The target was the regulatory protein RecX from Vibrionales, possibly a single domain of it.

Target sequence: MSQEQLYDFAVGLLAKRDYASGEIRRQLSKQGDNELVEQVMEKLLSHHYLDDARLAEREISKQIAKLHGVSRIKQELRQKGLDSLVIDQALEDTDIDWFELCLKAKEKKFGDSLAADHTEKAKMVRYLQYRGHSMSAILECIS

Starting nanobody, numbered sequentially along the chain: DVQLQASGGGSVQAGGSLRLSCVASQNILSFKYMGWYRQVPGSQRERVALITKKYIYYAGSVEGRFTISRDNAKNSIYLQMNNLKPEDSAVYYCRALTKNAYWGQGTQVTVSS

Here is the predicted structure of the unmutated complex.
Amino acid sequence: MSQEQLYDFAVGLLAKRDYASGEIRRQLSKQGDNELVEQVMEKLLSHHYLDDARLAEREISKQIAKLHGVSRIKQELRQKGLDSLVIDQALEDTDIDWFELCLKAKEKKFGDSLAADHTEKAKMVRYLQYRGHSMSAILECIS
Amino acid sequence: DVQLQASGGGSVQAGGSLRLSCVASQNILSFKYMGWYRQVPGSQRERVALITKKYIYYAGSVEGRFTISRDNAKNSIYLQMNNLKPEDSAVYYCRALTKNAYWGQGTQVTVSS
Repeated sequence: MSQEQLYDFAVGLLAKRDYASGEIRRQLSKQGDNELVEQVMEKLLSHHYLDDARLAEREISKQIAKLHGVSRIKQELRQKGLDSLVIDQALEDTDIDWFELCLKAKEKKFGDSLAADHTEKAKMVRYLQYRGHSMSAILECIS
Repeated sequence: DVQLQASGGGSVQAGGSLRLSCVASQNILSFKYMGWYRQVPGSQRERVALITKKYIYYAGSVEGRFTISRDNAKNSIYLQMNNLKPEDSAVYYCRALTKNAYWGQGTQVTVSS
């Protein structure tokens, strides 16, 4: 496959939906060797077909609306094909209040009442951990 | 140790207003949050309002009627309670979170129909 053919293949994928750089690289690696893939990736970037920062920003906004914590948001971004440097920068730029998200998640699921006993506390912790909140945020939210 | 002194409770007719105050023994700028909680006998204590460095929260049952505010110079928070209803009757507690959680003593609010 020529560079032009691989480039057209990549543009065809991007016409259908947004891809993060990592996901496009994986798709192109199925079609060409490493040197060819890197040449096409550079061309895609120079022609503004790829904007991982914008994709990260949109996905973070979606995850915040779902009241997900930091570990869940990072997992979702990695699954989209974003690398750790892009993820860390996007989260830093958003300046998220993790305590606020955890508190909202706790109150949406369990209401404003404090837990009556250890069994209720454990249920709250398991739920909030599943949603990706840190233990420090969780313990502050439920006490 | 943080000491919290709550005041301003009392009896009022439905539709009336009360203003609760809570004075902290330390500079409240360093606190993670402060808030108001209430408890009816036989029920769990519930959150009424919370103020953090960035945001203010209200329980759905009090939104639009209650207002939490902060005066950093007086190391105090307040709860302005308007359009009071009999179901607002409870002991009200202020709470502060630093590294540890601290509770004030309660102040009784009684709303007559």

All structures and binding effects described here were predicted by computation, and none was measured.

The CDR3 mutations R95L/L97G were disfavored by the calculation. They removed a positive charge and a hydrophobic side chain from the loop, but neither this variant nor the starting nanobody could be placed reliably on RecX, so contacts offered no explanation. The starting sequence remained the parent, the best design so far and the basis for the next variant.

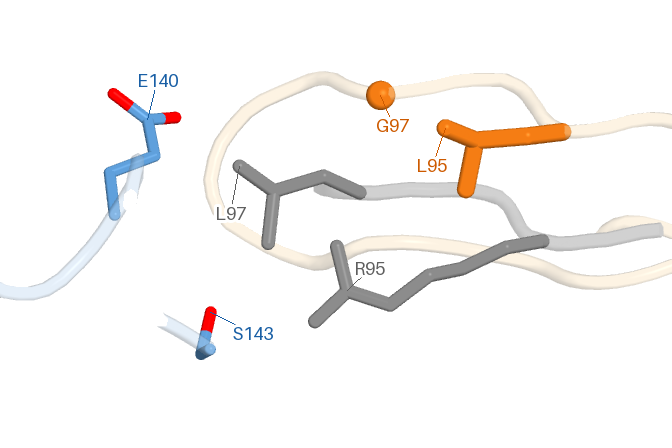
Nanobody mutations R95L/L97G with RecX E140 and S143, with old side chains in gray, new ones in orange and target residues in blue. Only one of the repeated predictions is pictured each time, with dashes for its possible hydrogen bonds; only those that persist from model to model count as bonds in the text.

With Y57R/R95Q, predicted binding was weaker than for the parent. An aromatic residue in CDR2 became cationic while CDR3 lost a charge, and the binding mode stayed unresolved.

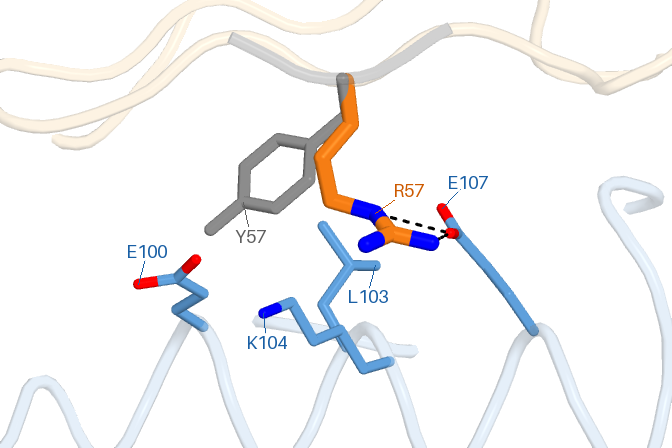
Y57R with RecX E100, L103, K104 and E107.

Y33V/L97G underperformed in silico. Side chains in CDR1 and CDR3 both became smaller, again without a dependable model of the complex from which to infer a cause.

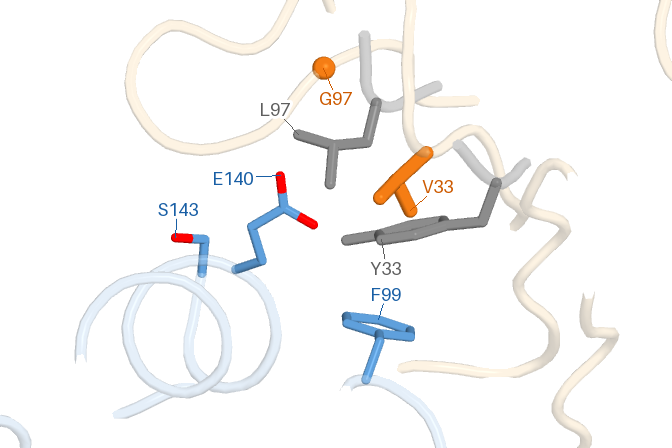
Y33V/L97G with RecX F99, E140 and S143.

Y33F/R95Y ranked lower than the parent. Removing the CDR1 hydroxyl and adding an aromatic ring to CDR3 left the orientation on RecX uncertain, and the parent was retained.

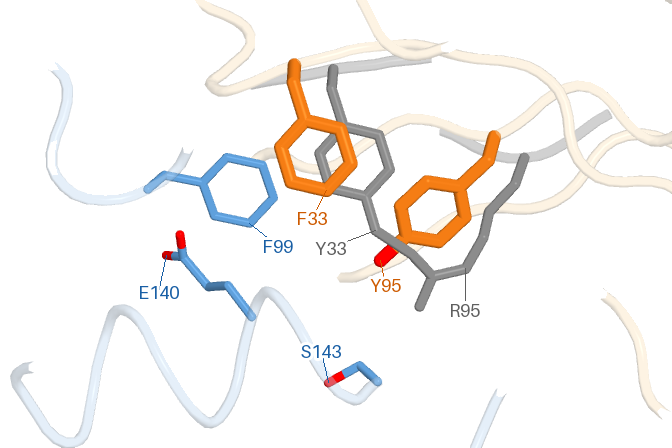
Y33F/R95Y with RecX F99, E140 and S143.

Y33R/Y55R was favored by the calculation and became the parent. Whereas neither tyrosine had had assignable contacts, the nanobody now adopted a defined orientation. In CDR1, R33 lay against RecX F99 and formed a salt bridge with E140. In CDR2, R55 touched and paired with RecX E100, although it also approached the like charge of the target's K104. Long, cationic side chains plausibly suited these acidic helical sites, but the gain could not be divided between the two mutations.

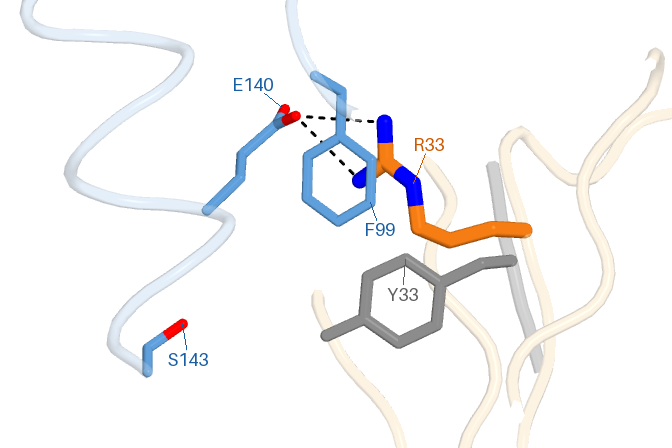
Y33R with RecX F99, E140 and S143.

R33I/Y57E was expected to reduce affinity sharply. In the parent, Y57 of CDR2 had rested on RecX L103 and E107 and hydrogen-bonded to the latter. Glutamate there would bring negative charge toward an acidic surface, while isoleucine could not replace the bridge from R33 to RecX E140. The variant had no reliable binding mode.

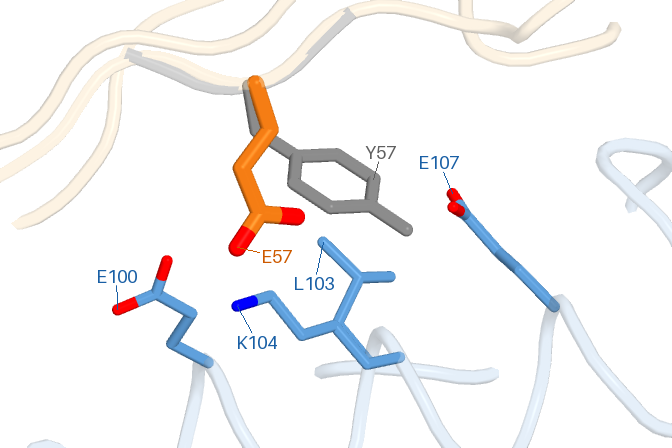
Y57E, with the variant superposed on the parent's pose, shown with RecX E100, L103, K104 and E107.

The parent was also changed by R33V/R55H, and the result ranked lower. Valine is uncharged and histidine largely so at neutral pH. The nanobody thus gave up the arginines that had paired with RecX E140 and E100, which may explain why its placement became uncertain.

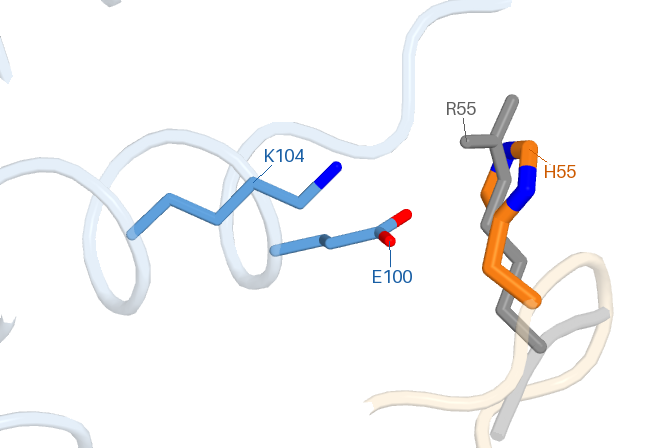
R55H with RecX E100 and K104.

Predicted binding was weaker for K54S/R55L. These neighboring CDR2 residues had formed salt bridges with RecX D95 and E100, respectively, and no well-defined complex emerged without them. Leucine would avoid repulsion from the target's K104, but any such relief apparently did not offset the loss of the two charges.

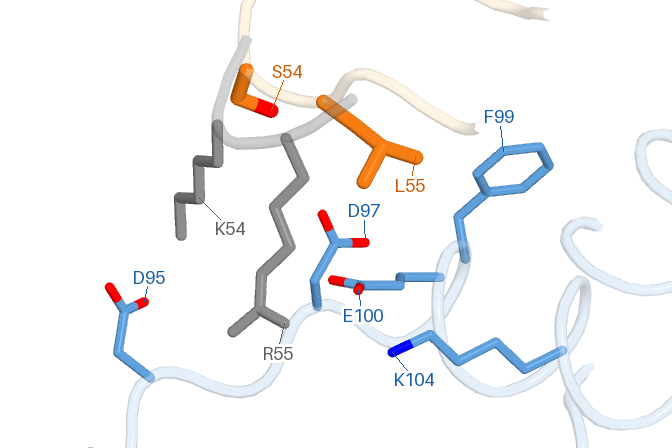
K54S/R55L with RecX D95, D97, F99, E100 and K104.

L50E/Y57Q underperformed by a wide margin in silico. L50 in CDR2 had contacted the ring of RecX F99, and Y57 had covered RecX L103. Polar replacements, one of them acidic, were probably poor partners for this hydrophobic patch, and the variant could not be positioned with confidence.

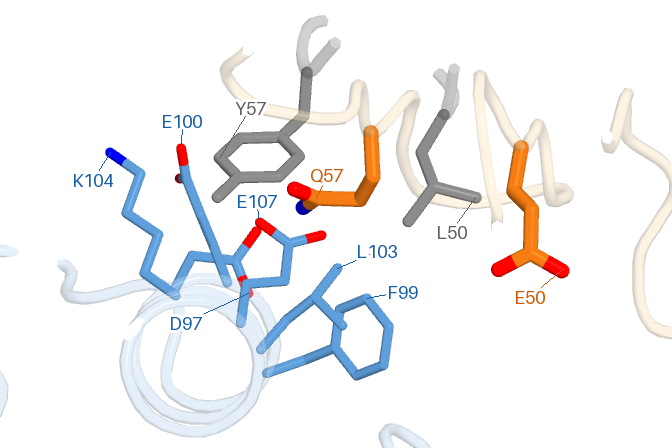
L50E/Y57Q with RecX D97, F99, E100, L103, K104 and E107.

The calculation disfavored K54D/R55L, which also lacked a settled orientation. Aspartate reversed the charge that had paired with RecX D95, and leucine again removed the partner of RecX E100. The loss was broadly like that of K54S/R55L, so the shared R55L may have contributed to both, although it was never tested alone.

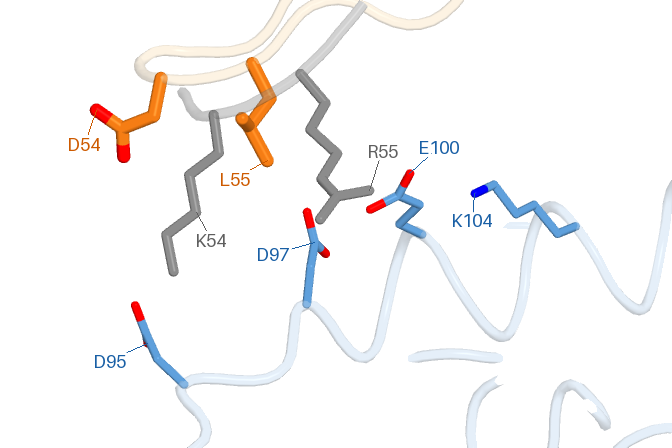
K54D/R55L with RecX D95, D97, E100 and K104.

For R55Y/R95T, predicted binding was much weaker. Restoring the original tyrosine removed the salt bridge to RecX E100, and threonine was probably too short to reproduce the hydrogen bond from R95 of CDR3 to RecX S143. The modelled placement was no longer trustworthy.

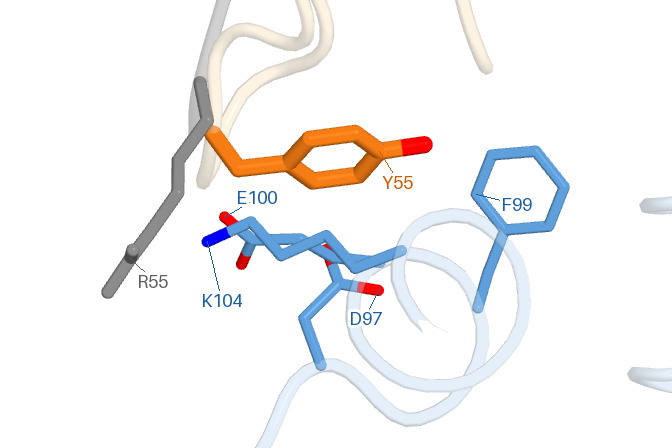
R55Y with RecX D97, F99, E100 and K104.

K32H/R33Y ranked far below the parent. Both CDR1 residues had formed salt bridges with RecX E140, and R33 had also touched RecX F99. The binding mode became unresolved even though R55 remained, suggesting that positive charge facing E140 helped to anchor the nanobody.

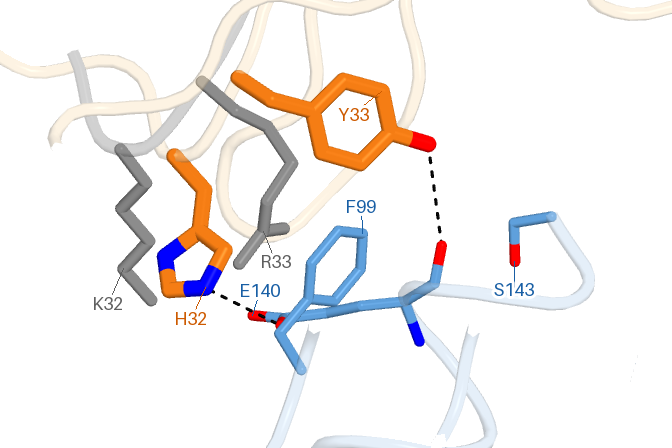
K32H/R33Y with RecX F99, E140 and S143.

L29R/T52R was expected to enhance affinity substantially, and both mutations were carried forward. In CDR2, T52 had only grazed RecX D97, whereas R52 reached across RecX F99 and formed a salt bridge with E140. Arginine appeared well matched to this site, offering a long nonpolar stem for the ring and a charged tip for the carboxylate. Nearby, the nanobody's K32 lost its bridge to E140 and R33 left F99, while framework Y37 gained a hydrogen bond to the backbone of RecX S143. Position 29 in CDR1 made no persistent contact before or after. The contacts therefore pointed to T52R, although an indirect effect of L29R could not be excluded.

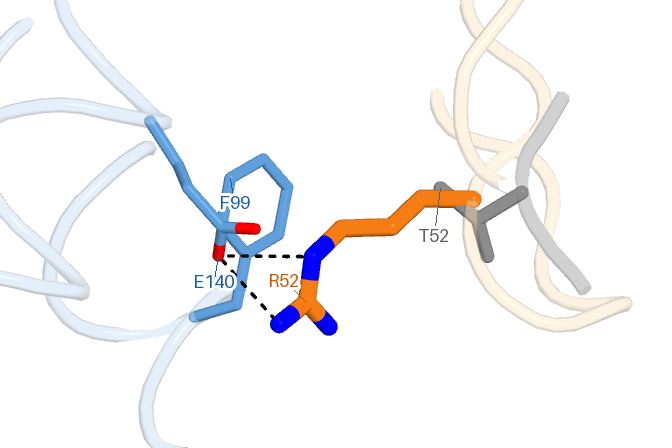
T52R, with the previous nanobody superposed on the new pose, shown with RecX F99 and E140.

R33Y/R52S was strongly disfavored relative to this new parent. It removed both arginines that paired with RecX E140, along with the side chain that covered RecX F99 from position 52. No credible binding mode remained, consistent with a central role for this site.

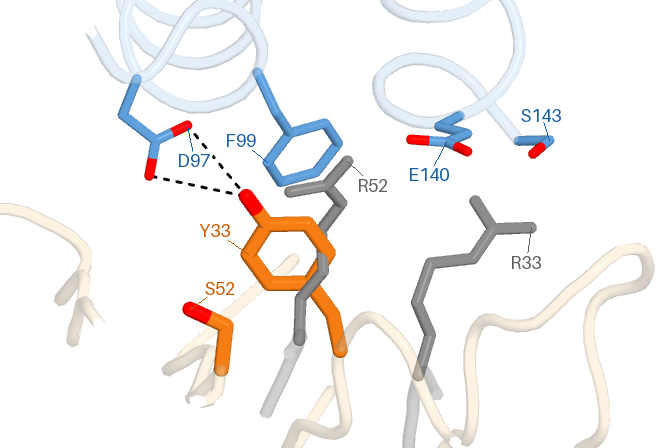
R33Y/R52S with RecX D97, F99, E140 and S143.

The CDR3 variant L97G/T98Y outperformed the parent in silico and replaced it. Glycine gave up the contact of L97 with RecX S143, but Y98 lay against both E140 and S143 of the target, where T98 had made no lasting contact. R33 gained a hydrogen bond to the S143 backbone, and R52 took over from R33 in packing against E140. The larger ring may have covered the end of the target chain more effectively, with glycine providing room or flexibility. L97G had earlier appeared in two lower-ranked variants with other partners, so its own contribution remained unknown.

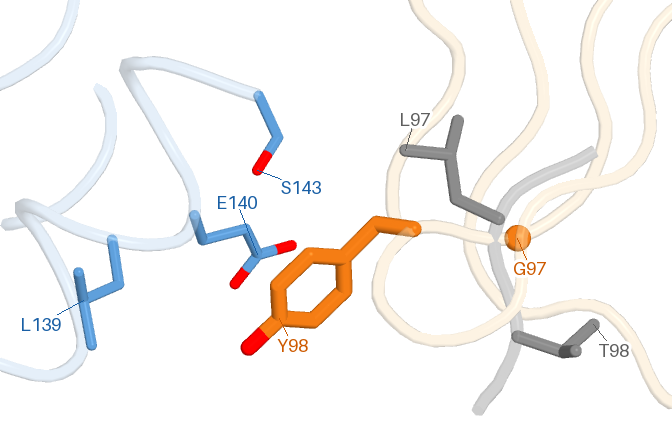
L97G/T98Y, with the previous nanobody superposed on the new pose, shown with RecX L139, E140 and S143.

R52K/Y57I gave much weaker predicted binding. K52 retained the contacts of arginine with RecX F99 and E140, including the salt bridge. Y57 had by now shifted to lie on RecX F99, E100 and L103, and isoleucine kept these contacts but lost the hydrogen bond to RecX D97. Elsewhere, R33 lost its bridge to E140, and Y37 lost its bond to the S143 backbone while R95 gained one. Conserving charge and hydrophobic bulk thus seemed insufficient to preserve the surrounding polar network.

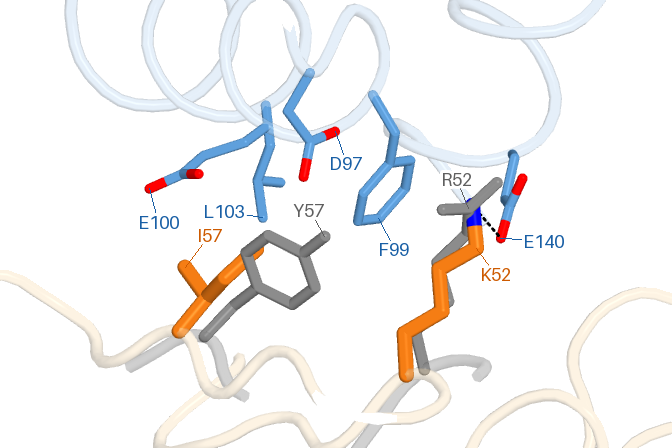
R52K/Y57I with RecX D97, F99, E100, L103 and E140.

Y57I/A59L ranked lower than the parent. I57 again kept the packing but could not hydrogen-bond to RecX D97. In CDR2, A59 had only brushed RecX E107 and D112, whereas L59 pressed against D112. The added bulk may have disturbed the adjacent framework: R47 lost its contact with RecX L103 and its main-chain hydrogen bond with D112, and the nanobody's E46 came close to that like-charged aspartate. The milder loss than with R52K/Y57I hinted that R52K had carried a cost of its own.

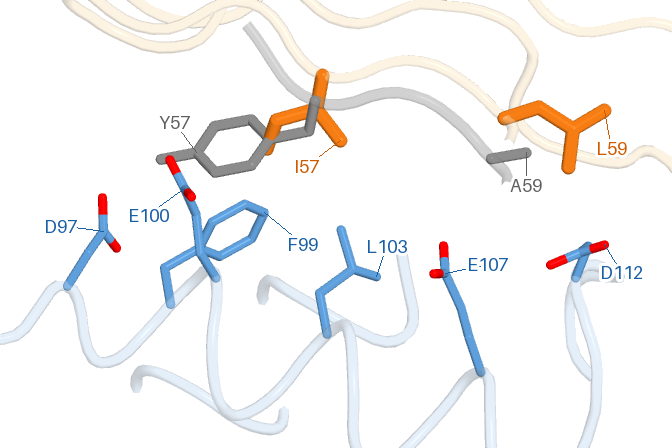
Y57I/A59L with RecX D97, F99, E100, L103, E107 and D112.

R52G/Y57N was expected to reduce affinity greatly. G52 made no sustained contact with RecX F99 or E140, and of the target residues reached by Y57, N57 touched only L103. R33 moved onto F99, R47 packed against RecX E107 and R95 bonded to the S143 backbone, but R33 and Y37 lost their hydrogen bonds to the target's main chain. These rearrangements apparently could not compensate for shortening two central side chains.

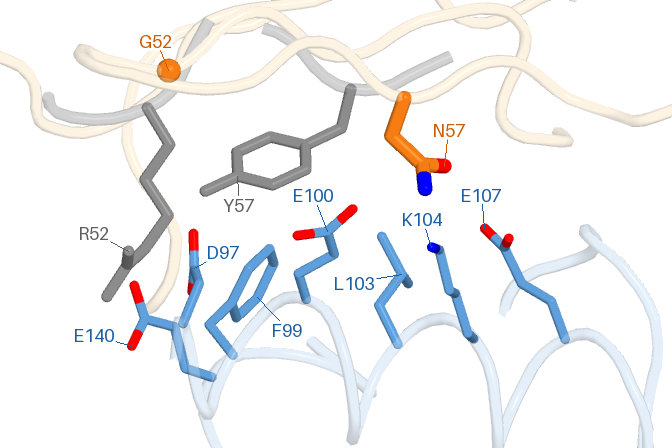
R52G/Y57N with RecX D97, F99, E100, L103, K104, E107 and E140.

The best design overall carried L29R/Y33R/T52R/Y55R/L97G/T98Y. It ranked far higher than the starting nanobody, and its interface was predicted with moderate confidence.

Final sequence: DVQLQASGGGSVQAGGSLRLSCVASQNIRSFKRMGWYRQVPGSQRERVALIRKKRIYYAGSVEGRFTISRDNAKNSIYLQMNNLKPEDSAVYYCRAGYKNAYWGQGTQVTVSS

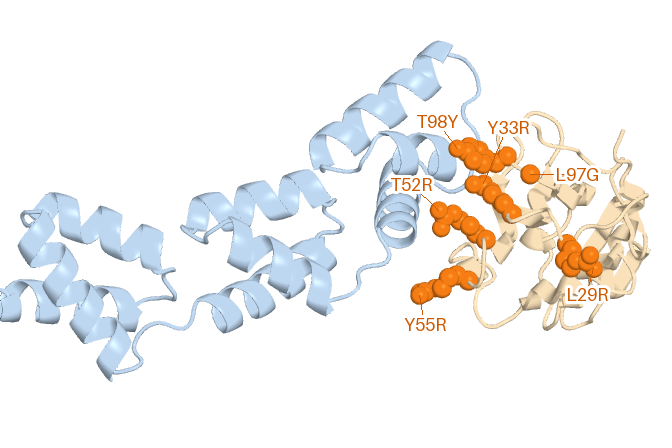
The final complex, with RecX in pale blue, the nanobody in pale orange and side chains that differ from the start as orange spheres.

Taken together, the predictions favored long, cationic side chains facing the acidic residues around RecX F99 and L103. Arginines at nanobody positions 33 and 52 converged on RecX E140, with R52 also covering F99, and R55 paired with RecX D97 and E100. The hydrophobic center was matched by the nanobody's L50 and Y57, the tyrosine supplying both a broad ring and a hydrogen bond to RecX D97. Near RecX S143, the calculations favored an aromatic residue at position 98, in combination with G97, alongside hydrogen bonds from R33 and Y37 to the target backbone.

The nanobody framework completed the modelled interface, although these positions were not varied. Residues Q44 to R47 ran along the RecX loop from D112 to A116, with main-chain hydrogen bonds from R45 and R47. R47 also formed salt bridges with RecX E107 and D112, while Y37 and W103 contacted RecX L114.

The predictions disfavored variants that neutralized nanobody positions 33, 52 or 55, introduced acidic residues at 50, 54 or 57, or replaced Y57. Lysine at 52 and added bulk at 59 also appeared only in lower-ranked variants. Because every variant carried two mutations, these preferences are inferences from combinations and their modelled contacts.